# Mutations in a minibinder against shikimate kinase

A phenylalanine on a strand of Phycisphaerae shikimate kinase is the landmark of this binding site, which extends over neighbouring strands, helices and loops. The binder is a 91-residue minibinder with four helices. All structures and binding changes described here are computed predictions, and none has been checked by measurement.

Target sequence: MLGVLAGIAIQVYHGSMSSIVFIGFRGSGKSTLGKWLAADLGEQFIDTDDVVLAHLGFSTVSEAWQSVGEVGWREAEELLIPELLEKNAVISLGGGAPMLQQVATALIKSKIVIHLISSEEATLNRIAKGEDRPALSATDLEVRLERLPAYGSLATFTVATSCAIEESKQCILEILDSVDERS

Starting binder: MTEEQKEIMRKIDEFTEAVADDIRRRGRANGATPKVADTQARMFKNQIKDVKEANTPYMFEDMVMLLLQHGSANPELFKQIVDLLKRVRAQ

Backbone model:
């Protein structure tokens, strides 16, 4: 009886018994790489923004913020995300969610939290604003420093994404293989 | 580059190494082999290098935005970089 359960656990090579969580700024590739990894592992993919939207009854983050505000959005994240982090899934965490204390506390329990960093984030944010100026001014950066939790301090691993997305995929797979060998 | 811009760049380079060291150390503490941890650190440094080589008018801000996500690696040095950048942009 126990041997069968141990055999099943051995067959779950890619650590499907705990969540794999992606964190980072919007535009860092969390959803793209998260969907790819979930498919590669045969696991469920969860985007926490989608779960929050469904809970609140809206189609887009913009509509939700217009209706319930940022406070309402963050309250829904605090309610829903800690339970999602307990699932055997690949999870793309909303960009602001790791800053919430209940979410950050739940993240400490996750064995694989991957911080994605992309140099393209700054360019995309400038284009989205419709202006050729920095995404964050020096004054804004100073204020953010005082308010951080930095993604890097919450993550167990960091993967710098680039135009060569295949390099990022390879790095992620090497991380997973390395952790399995050490555990 | 002006002398102030050279100073910002030297501090960015120093902070980038601190971040790379933090990335490697954290990966090792969480089960990565030395090779995998080194790869993560190298990929981050290469990303900063790519921003430098693109040499856009906002190169410094773009590098600091990437580094901000690891501000806790050396908060005092990061603040020095931000203070210098504010001074350069006020001119």
């Amino acid at each position: 009886m126990l041997g069968v359960l141990a055999g099943i656990a051995i067959q779950v090579y890619h650590g499907s018994m705990s969540s794999i969580v992606f964190i980072g700024f919007r535009g860092s590739g969390k959803s793209t790489l998260g969907k790819w990894l979930a498919a590669d592992l045969g696991e469920q993919f969860i985007d926490t923004d989608d779960v929050v939207l469904a809970h609140l009854g809206f189609s887009t983050v913009s509509e939700a913020w217009q209706s319930v505000g940022e406070v309402g959005w963050r309250e829904a994240e605090e309610l829903l995300i800690p339970e999602l982090l307990e699932k055997n899934a690949v999870i793309s965490l909303g960009g602001g969610a790791p800053m919430l204390q209940q979410v950050a506390t739940a993240l400490i329990k996750s064995k694989i939290v991957i911080h994605l960093i992309s140099s393209e984030e700054a360019t995309l944010n400038r284009i989205a604003k419709g202006e050729d100026r920095p995404a964050l001014s020096a004054t804004d950066l100073e204020v953010r420093l005082e308010r951080l939790p930095a993604y890097g301090s919450l993550a167990t691993f960091t993967v710098a994404t680039s135009c060569a997305i295949e390099e990022s995929k390879q790095c992620i797979l090497e991380i997973l293989d390395s952790v399995d060998e050490r555990s | 580059m002006t002398e102030e811009q050279k100073e910002i760049m030297r501090k960015i380079d120093e902070f980038t190494e601190a971040v790379a060291d933090d990335i490697r150390r954290r990966g090792r503490a969480n089960g990565a082999t030395p090779k995998v941890a080194d790869t993560q650190a190298r990929m981050f440094k290469n990303q900063i290098k790519d921003v430098k080589e693109a040499n856009t008018p906002y190169m410094f801000e773009d590098m600091v935005m990437l580094l901000l996500q690891h501000g806790s690696a050396n908060p005092e040095l990061f603040k020095q970089i931000v203070d210098l950048l504010k001074r350069v942009r006020a001119q």

In the starting model, binder helix 1 and the following loop lie against that phenylalanine, target F157. Helix 2 meets target I117, A160 and C171, while helices 3 and 4 extend the interface to target L141 and its surroundings. Every mutation is in the binder, and each mutant is made from, and compared with, the best design so far.

1. N46D, in helix 2, is predicted to strengthen binding. Neither the amide nor the carboxylate that replaces it makes a lasting contact with the target. Elsewhere, binder D62 gains a hydrogen bond to target T123, and binder Q69 loses one to target E121. These shifts do not clearly explain the gain. N46D is carried forward.

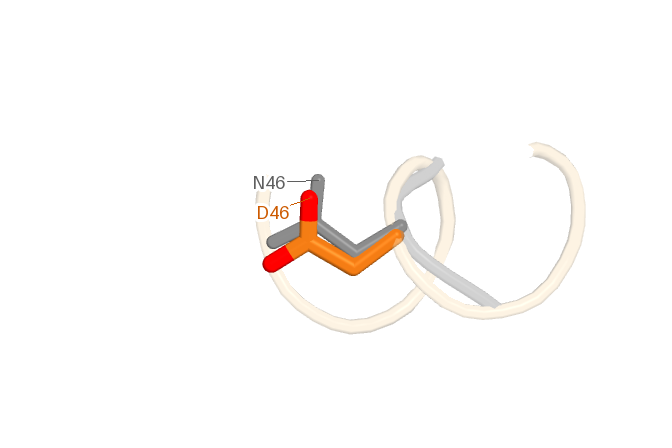
Close-up of N46D with the old side chain gray and the new one orange; target residues, blue in close-ups, are too distant to appear here. Dashes in these pictures mark polar contacts in a single prediction; only those that persist from model to model count as bonds in the text.

2. With I23Q in helix 1 and D62W in helix 3, predicted binding is greatly reduced. Binder I23 normally rests against target T158, while D62 hydrogen-bonds to target T123 and forms a salt bridge with R126. The mutant cannot be placed reliably on the target, so its contacts are unknown. Either the added polarity or the bulky indole could be responsible, and both mutations are dropped.

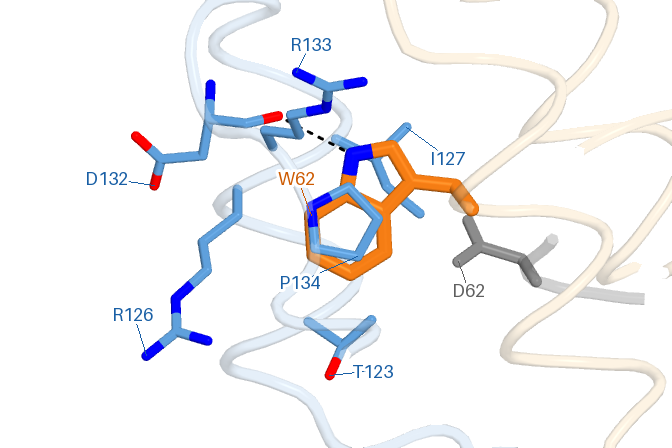
D62W is shown with target residues including T123, R126 and I127.

3. I23N is expected to reduce affinity. The asparagine still touches target T158 and adds a hydrogen bond to it, but binder R26 loses its hold on target S153 and binder Q40 parts from target I175. The new bond may not repay the cost of taking an amide out of water, a cost that a hydrocarbon side chain avoids. Isoleucine stays.

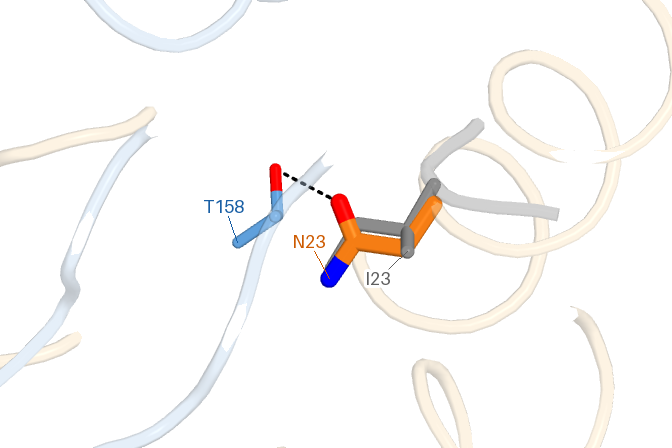
I23N is shown beside target T158.

4. R26Q in helix 1 is paired with A32L in the following loop, and the modelled interface deteriorates sharply. The arginine hydrogen-bonds to the target backbone at G152 and S153, whereas glutamine does so at G152, A155 and T158. Leucine keeps the alanine's contact with target F157 and also reaches I175. However, binder Q40 loses target F157 and binder V36 loses target I175, so the new contacts may come at their neighbours' expense. Neither mutation can be blamed alone, and neither is kept.

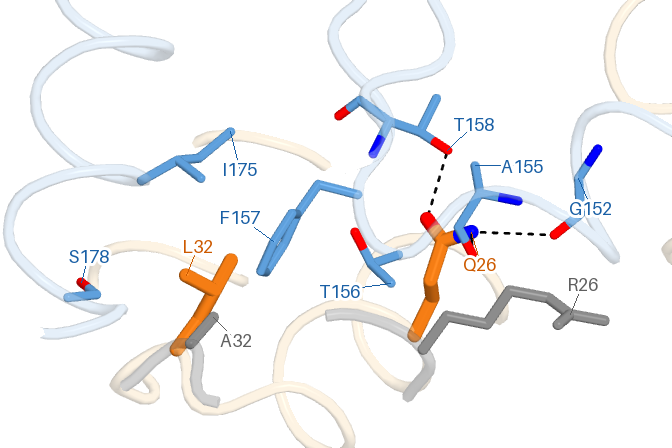
R26Q and A32L are shown with target residues including G152, A155, F157, T158 and I175.

5. Q80E, in helix 4, leaves predicted binding essentially unchanged. Neither side chain engages the target consistently, and the only new contact is between binder L68 and target L145. A negative charge appears to be tolerated at this position away from the interface, but the mutant is not adopted.

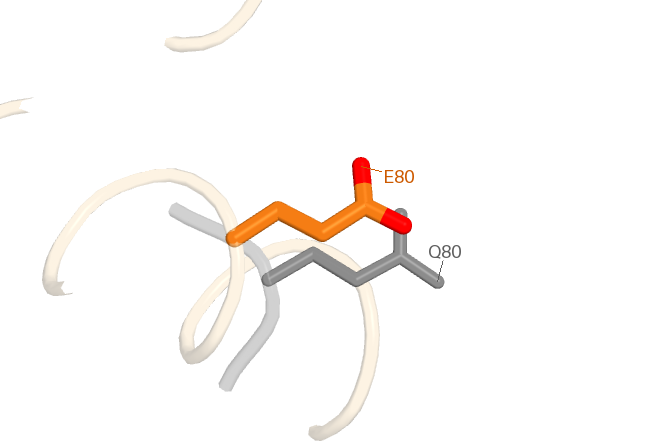
Q80E is shown with no target residue near enough to draw.

6. Predicted binding is also about the same with D62E. Glutamate keeps the charge and adds one methylene, yet it retains neither the hydrogen bond to target T123 nor the salt bridge with R126. Meanwhile, binder L68 picks up target L141 and L145. Either the aspartate's polar contacts contribute little on balance, or the added packing offsets their loss. D62 remains.

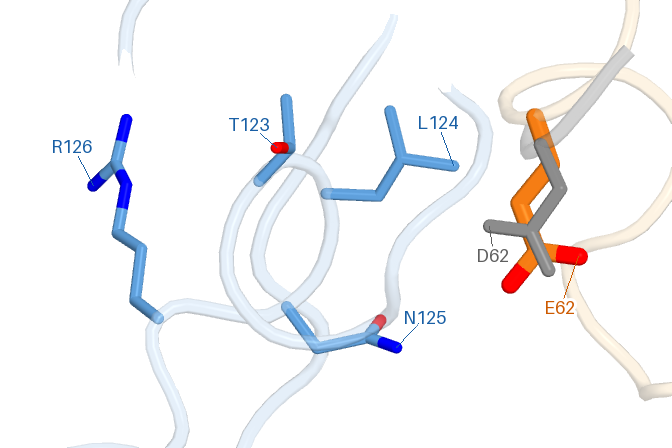
D62E is shown with target T123, L124, N125 and R126.

7. G27Y in helix 1, combined with D62W, is predicted to weaken binding severely. Binder G27 only grazes target T156 and F157, and D62 faces target T123 and R126. No dependable bound arrangement emerges for the mutant. Large rings in place of small residues could crowd either site, and although D62W is shared with mutant 2, neither pair isolates it. Both mutations are discarded.

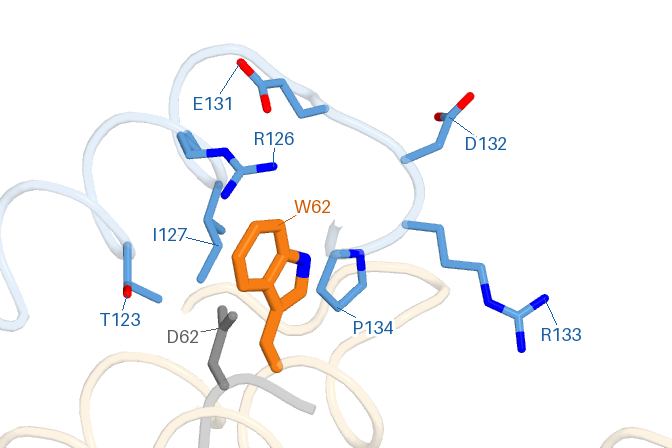
D62W is shown among target residues including T123, R126, E131 and P134.

8. N30I in helix 1 and L66E in helix 3 are together expected to reduce affinity greatly. Binder N30 lies against target T156 and F157, and binder L66 covers target I117, S118 and S119. The mutant's position on the target is too uncertain to assign new contacts. Burying a carboxylate beside target I117 is a plausible cost, but losing the amide at position 30 may also matter. The pair is not kept.

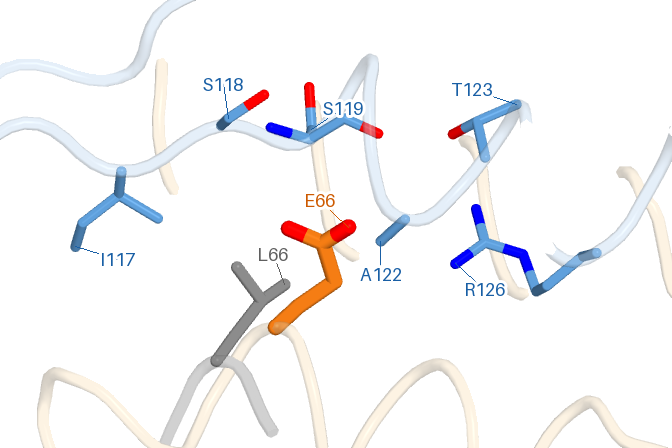
L66E is shown with target residues including I117, S118 and S119.

9. When F44Q in helix 2 accompanies L85K in helix 4, the modelled interface deteriorates markedly. The phenylalanine packs against target I117, whereas glutamine merely brushes I117, T158 and A160. The leucine's light touch on target L141 gives way to a lysine with no stable partner. Both mutations remove hydrophobic surface, which could loosen the interface or the binder's own helical packing, and their effects cannot be separated. F44 and L85 stay.

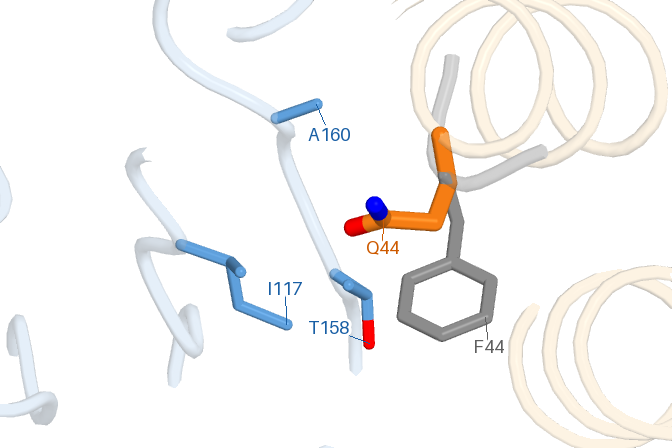
F44Q is shown with target I117, T158 and A160.

10. D62Y on its own is predicted to weaken binding greatly. Tyrosine leans on target T123 and I127 in place of the aspartate's hydrogen bond and salt bridge, and binder Y58 loses contact with target R126. Glutamate gives up the same interactions without a clear penalty, so their loss is an insufficient explanation. More likely, an aromatic ring fits poorly here or the negative charge helps even without a direct partner. The mutation is dropped.

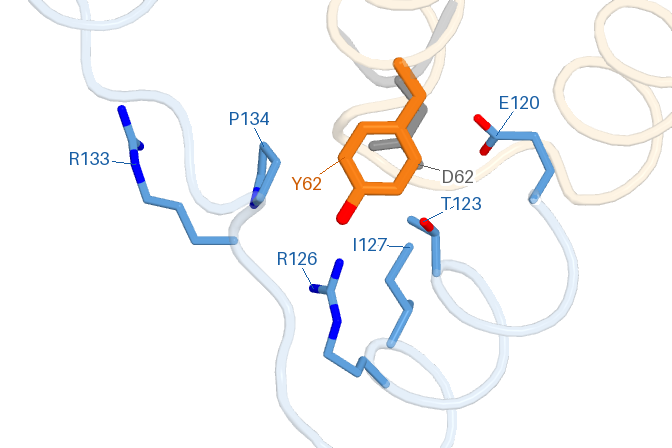
D62Y is shown with target residues including T123, R126 and I127.

11. Predicted binding is much reduced by M43F, in helix 2. Methionine nestles against target A160, E167 and C171, but phenylalanine only skims the first two. One turn along the helix, binder Q47 loses its hydrogen bond to the backbone of target I117. Both side chains are hydrophobic, which suggests that shape matters: a rigid ring may be unable to follow a surface that a flexible chain fits. M43 is retained.

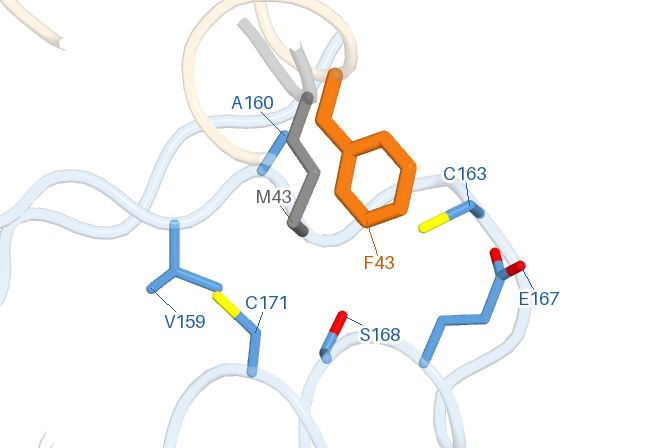
M43F is shown with target residues including A160, E167 and C171.

12. L66Y with V82Y, in helices 3 and 4, is expected to reduce affinity. Each tyrosine keeps its predecessor's partners: target I117, S118 and S119 for position 66, and target L141 for position 82. Nearby, binder Q47 trades its hydrogen bond to the target I117 backbone for one to S119, and binder Q69 stops packing against target H115. The extra bulk seems to disturb neighbouring residues, though either ring could be the cause. Neither is carried forward.

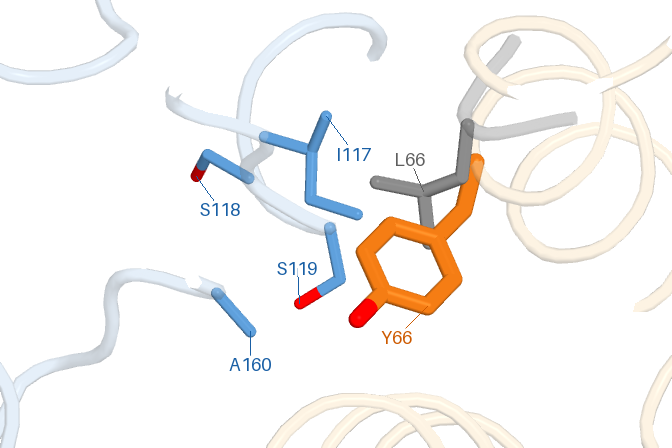
L66Y is shown with target I117, S118, S119 and A160.

13. V36F and Q47R, both in helix 2, are predicted to weaken binding by a wide margin. Binder V36 sits against target E174 and I175, while Q47 hydrogen-bonds to the target backbone at I117 and T161. The mutant yields no trustworthy model of the complex. Both replacements are larger, so either might hold this helix away from the target. The best design so far is unchanged.

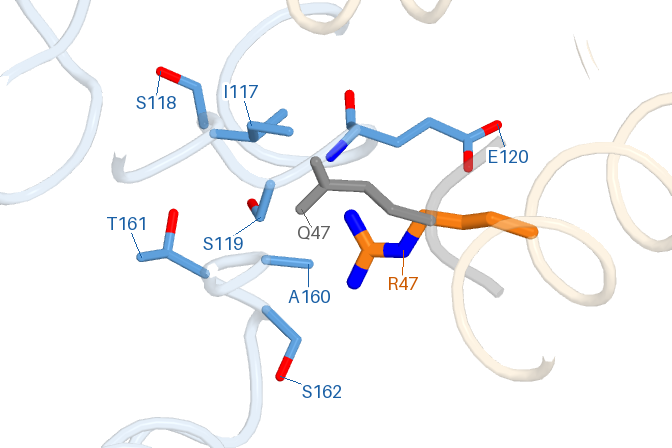
Q47R is shown with target residues including I117, A160 and T161.

14. With M43A, the modelled interface deteriorates drastically, and the binder no longer has a well-defined placement. A methyl group is presumably too short to fill the space that methionine occupies among target A160, E167 and C171. Taken with M43F, this points to a need for both reach and flexibility. Methionine again stays.

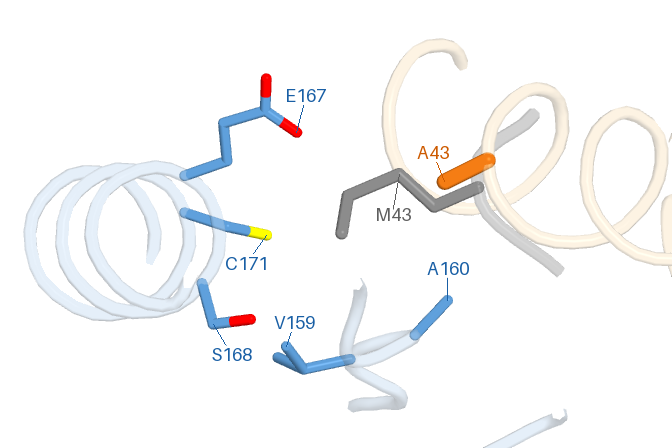
M43A is shown with target V159, A160, E167, S168 and C171.

15. K86F, in helix 4, is predicted to weaken binding. Lysine lies along target A138 and forms a salt bridge with E142, and phenylalanine exchanges both for contact with target L141. Further off, binder Q69 loses its backbone hydrogen bond with target G152, and binder H70 loses packing against target H115. The new hydrophobic contact apparently fails to make up for these losses, and K86 is kept.

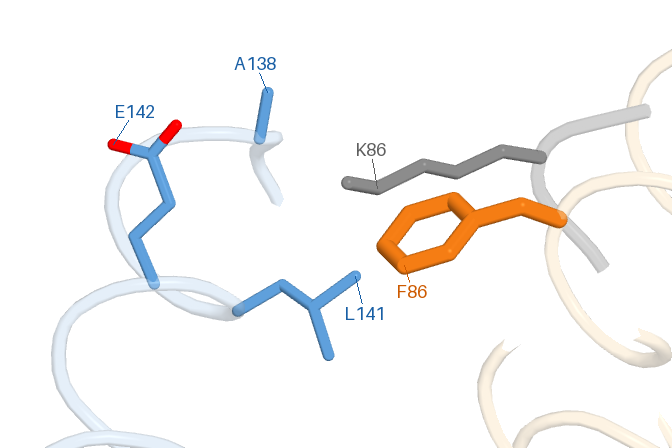
K86F is shown with target A138, L141 and E142.

16. After Q47T and L66V, predicted binding is effectively unchanged. Threonine touches target S119 but lacks the glutamine's hydrogen bonds to the target backbone at I117 and T161. Valine keeps the leucine's contacts with target I117 and S119 and loses S118. Smaller side chains seem acceptable at these positions, at least together, so the glutamine's bonds may be dispensable. The pair is not adopted.

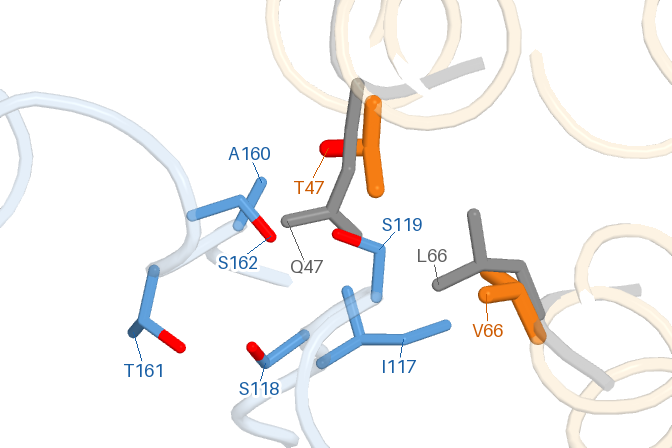
Q47T and L66V are shown with target residues including I117, S119 and T161.

17. G31I, in the loop after helix 1, is expected to reduce affinity sharply. Glycine makes only glancing contact with target S178, V179 and R182, and no convincing binding mode is found for the mutant. A branched side chain might collide with the target here, or prevent a backbone turn that glycine makes easily. G31 remains.

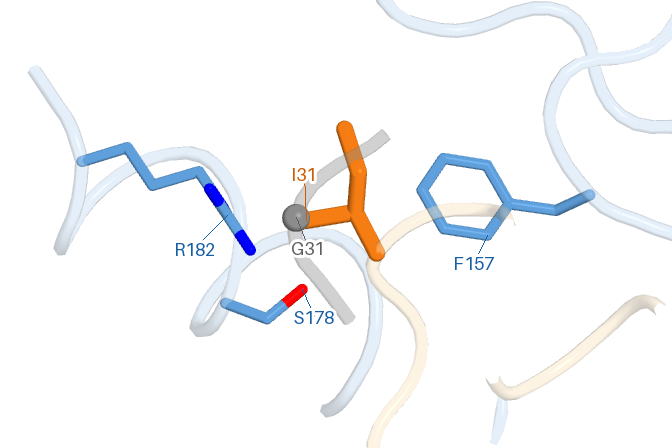
G31I is shown with target F157, S178 and R182.

18. R26H is combined with Q80E, and predicted binding is improved. Histidine rests against target T156, replacing the arginine's hydrogen bonds to the target backbone at G152 and S153, while E80 has no steady partner. Binder T39 gains target C171, although binder I23 and Q40 lose packing and binder D46 comes near the like charge of target E167. Since Q80E alone is neutral in mutant 5, R26H is the likelier source of the gain, perhaps because its compact ring suits the strand. The mixed contact changes leave that reason uncertain. Both mutations are carried forward.

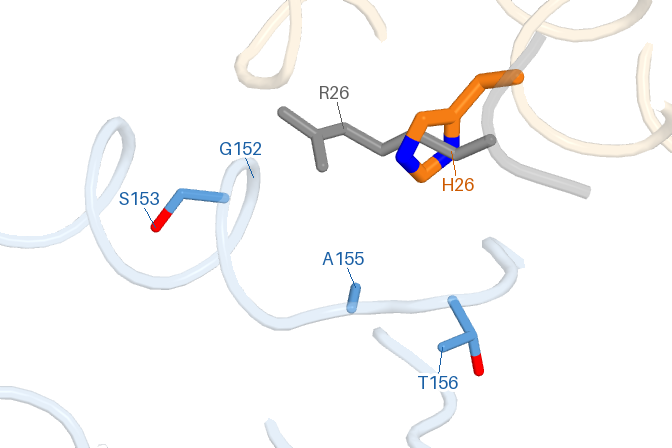
R26H is shown with target G152, S153, A155 and T156.

The best design overall is mutant 18, which carries R26H, N46D and Q80E. Its predicted binding is greatly improved over the starting design, and its interface is modelled with confidence.

Final binder: MTEEQKEIMRKIDEFTEAVADDIRRHGRANGATPKVADTQARMFKDQIKDVKEANTPYMFEDMVMLLLQHGSANPELFKEIVDLLKRVRAQ

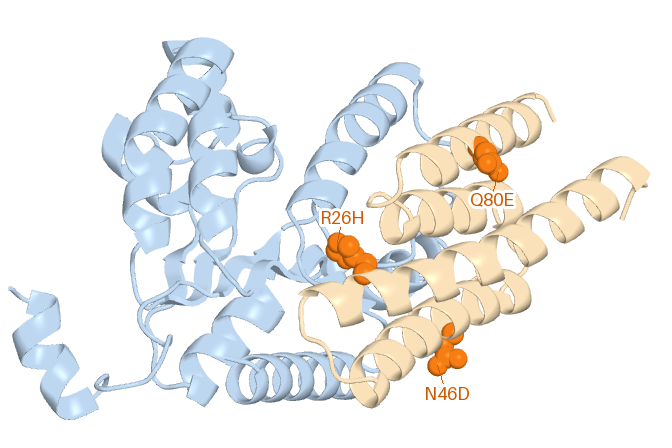
The final complex is shown with the target pale blue, the binder pale orange and the side chains that differ from the start as orange spheres.

The predictions favor, most clearly, a long, flexible hydrophobic side chain at binder position 43, where methionine fits against target A160, E167, S168 and C171. In the final model, binder V36 and T39 pack along the same target helix, binder R42 pairs with target E167, and binder Q40 and Q47 hydrogen-bond to the target backbone. Around target T156 and F157, the favored binder residues are H26, N30 and A32, with glycine at 31. Isoleucine is preferred to asparagine at binder position 23, and aspartate to asparagine at 46, the latter for no evident reason.

Across the rest of the site, binder L66, Q69 and H70 cover the region of target I117 and S119. The hydrophobic binder residues M65, F78 and L85 meet the target's leucine patch of L141, L145 and L148, though their individual contributions are untested. Lysine is favored over phenylalanine at binder position 86, even though its salt bridge is absent from the final model.

The predictions argue most strongly against alanine or phenylalanine at binder position 43, an aromatic ring at 62 and isoleucine at 31. Paired mutations also suggest caution with added bulk at 27, 32, 36, 47, 66 and 82, and with polar replacements at 44, 66 and 85. Overall, they favor side chains that fit without displacing their neighbours, and an extra hydrogen bond or a larger hydrophobic group does not by itself improve predicted binding.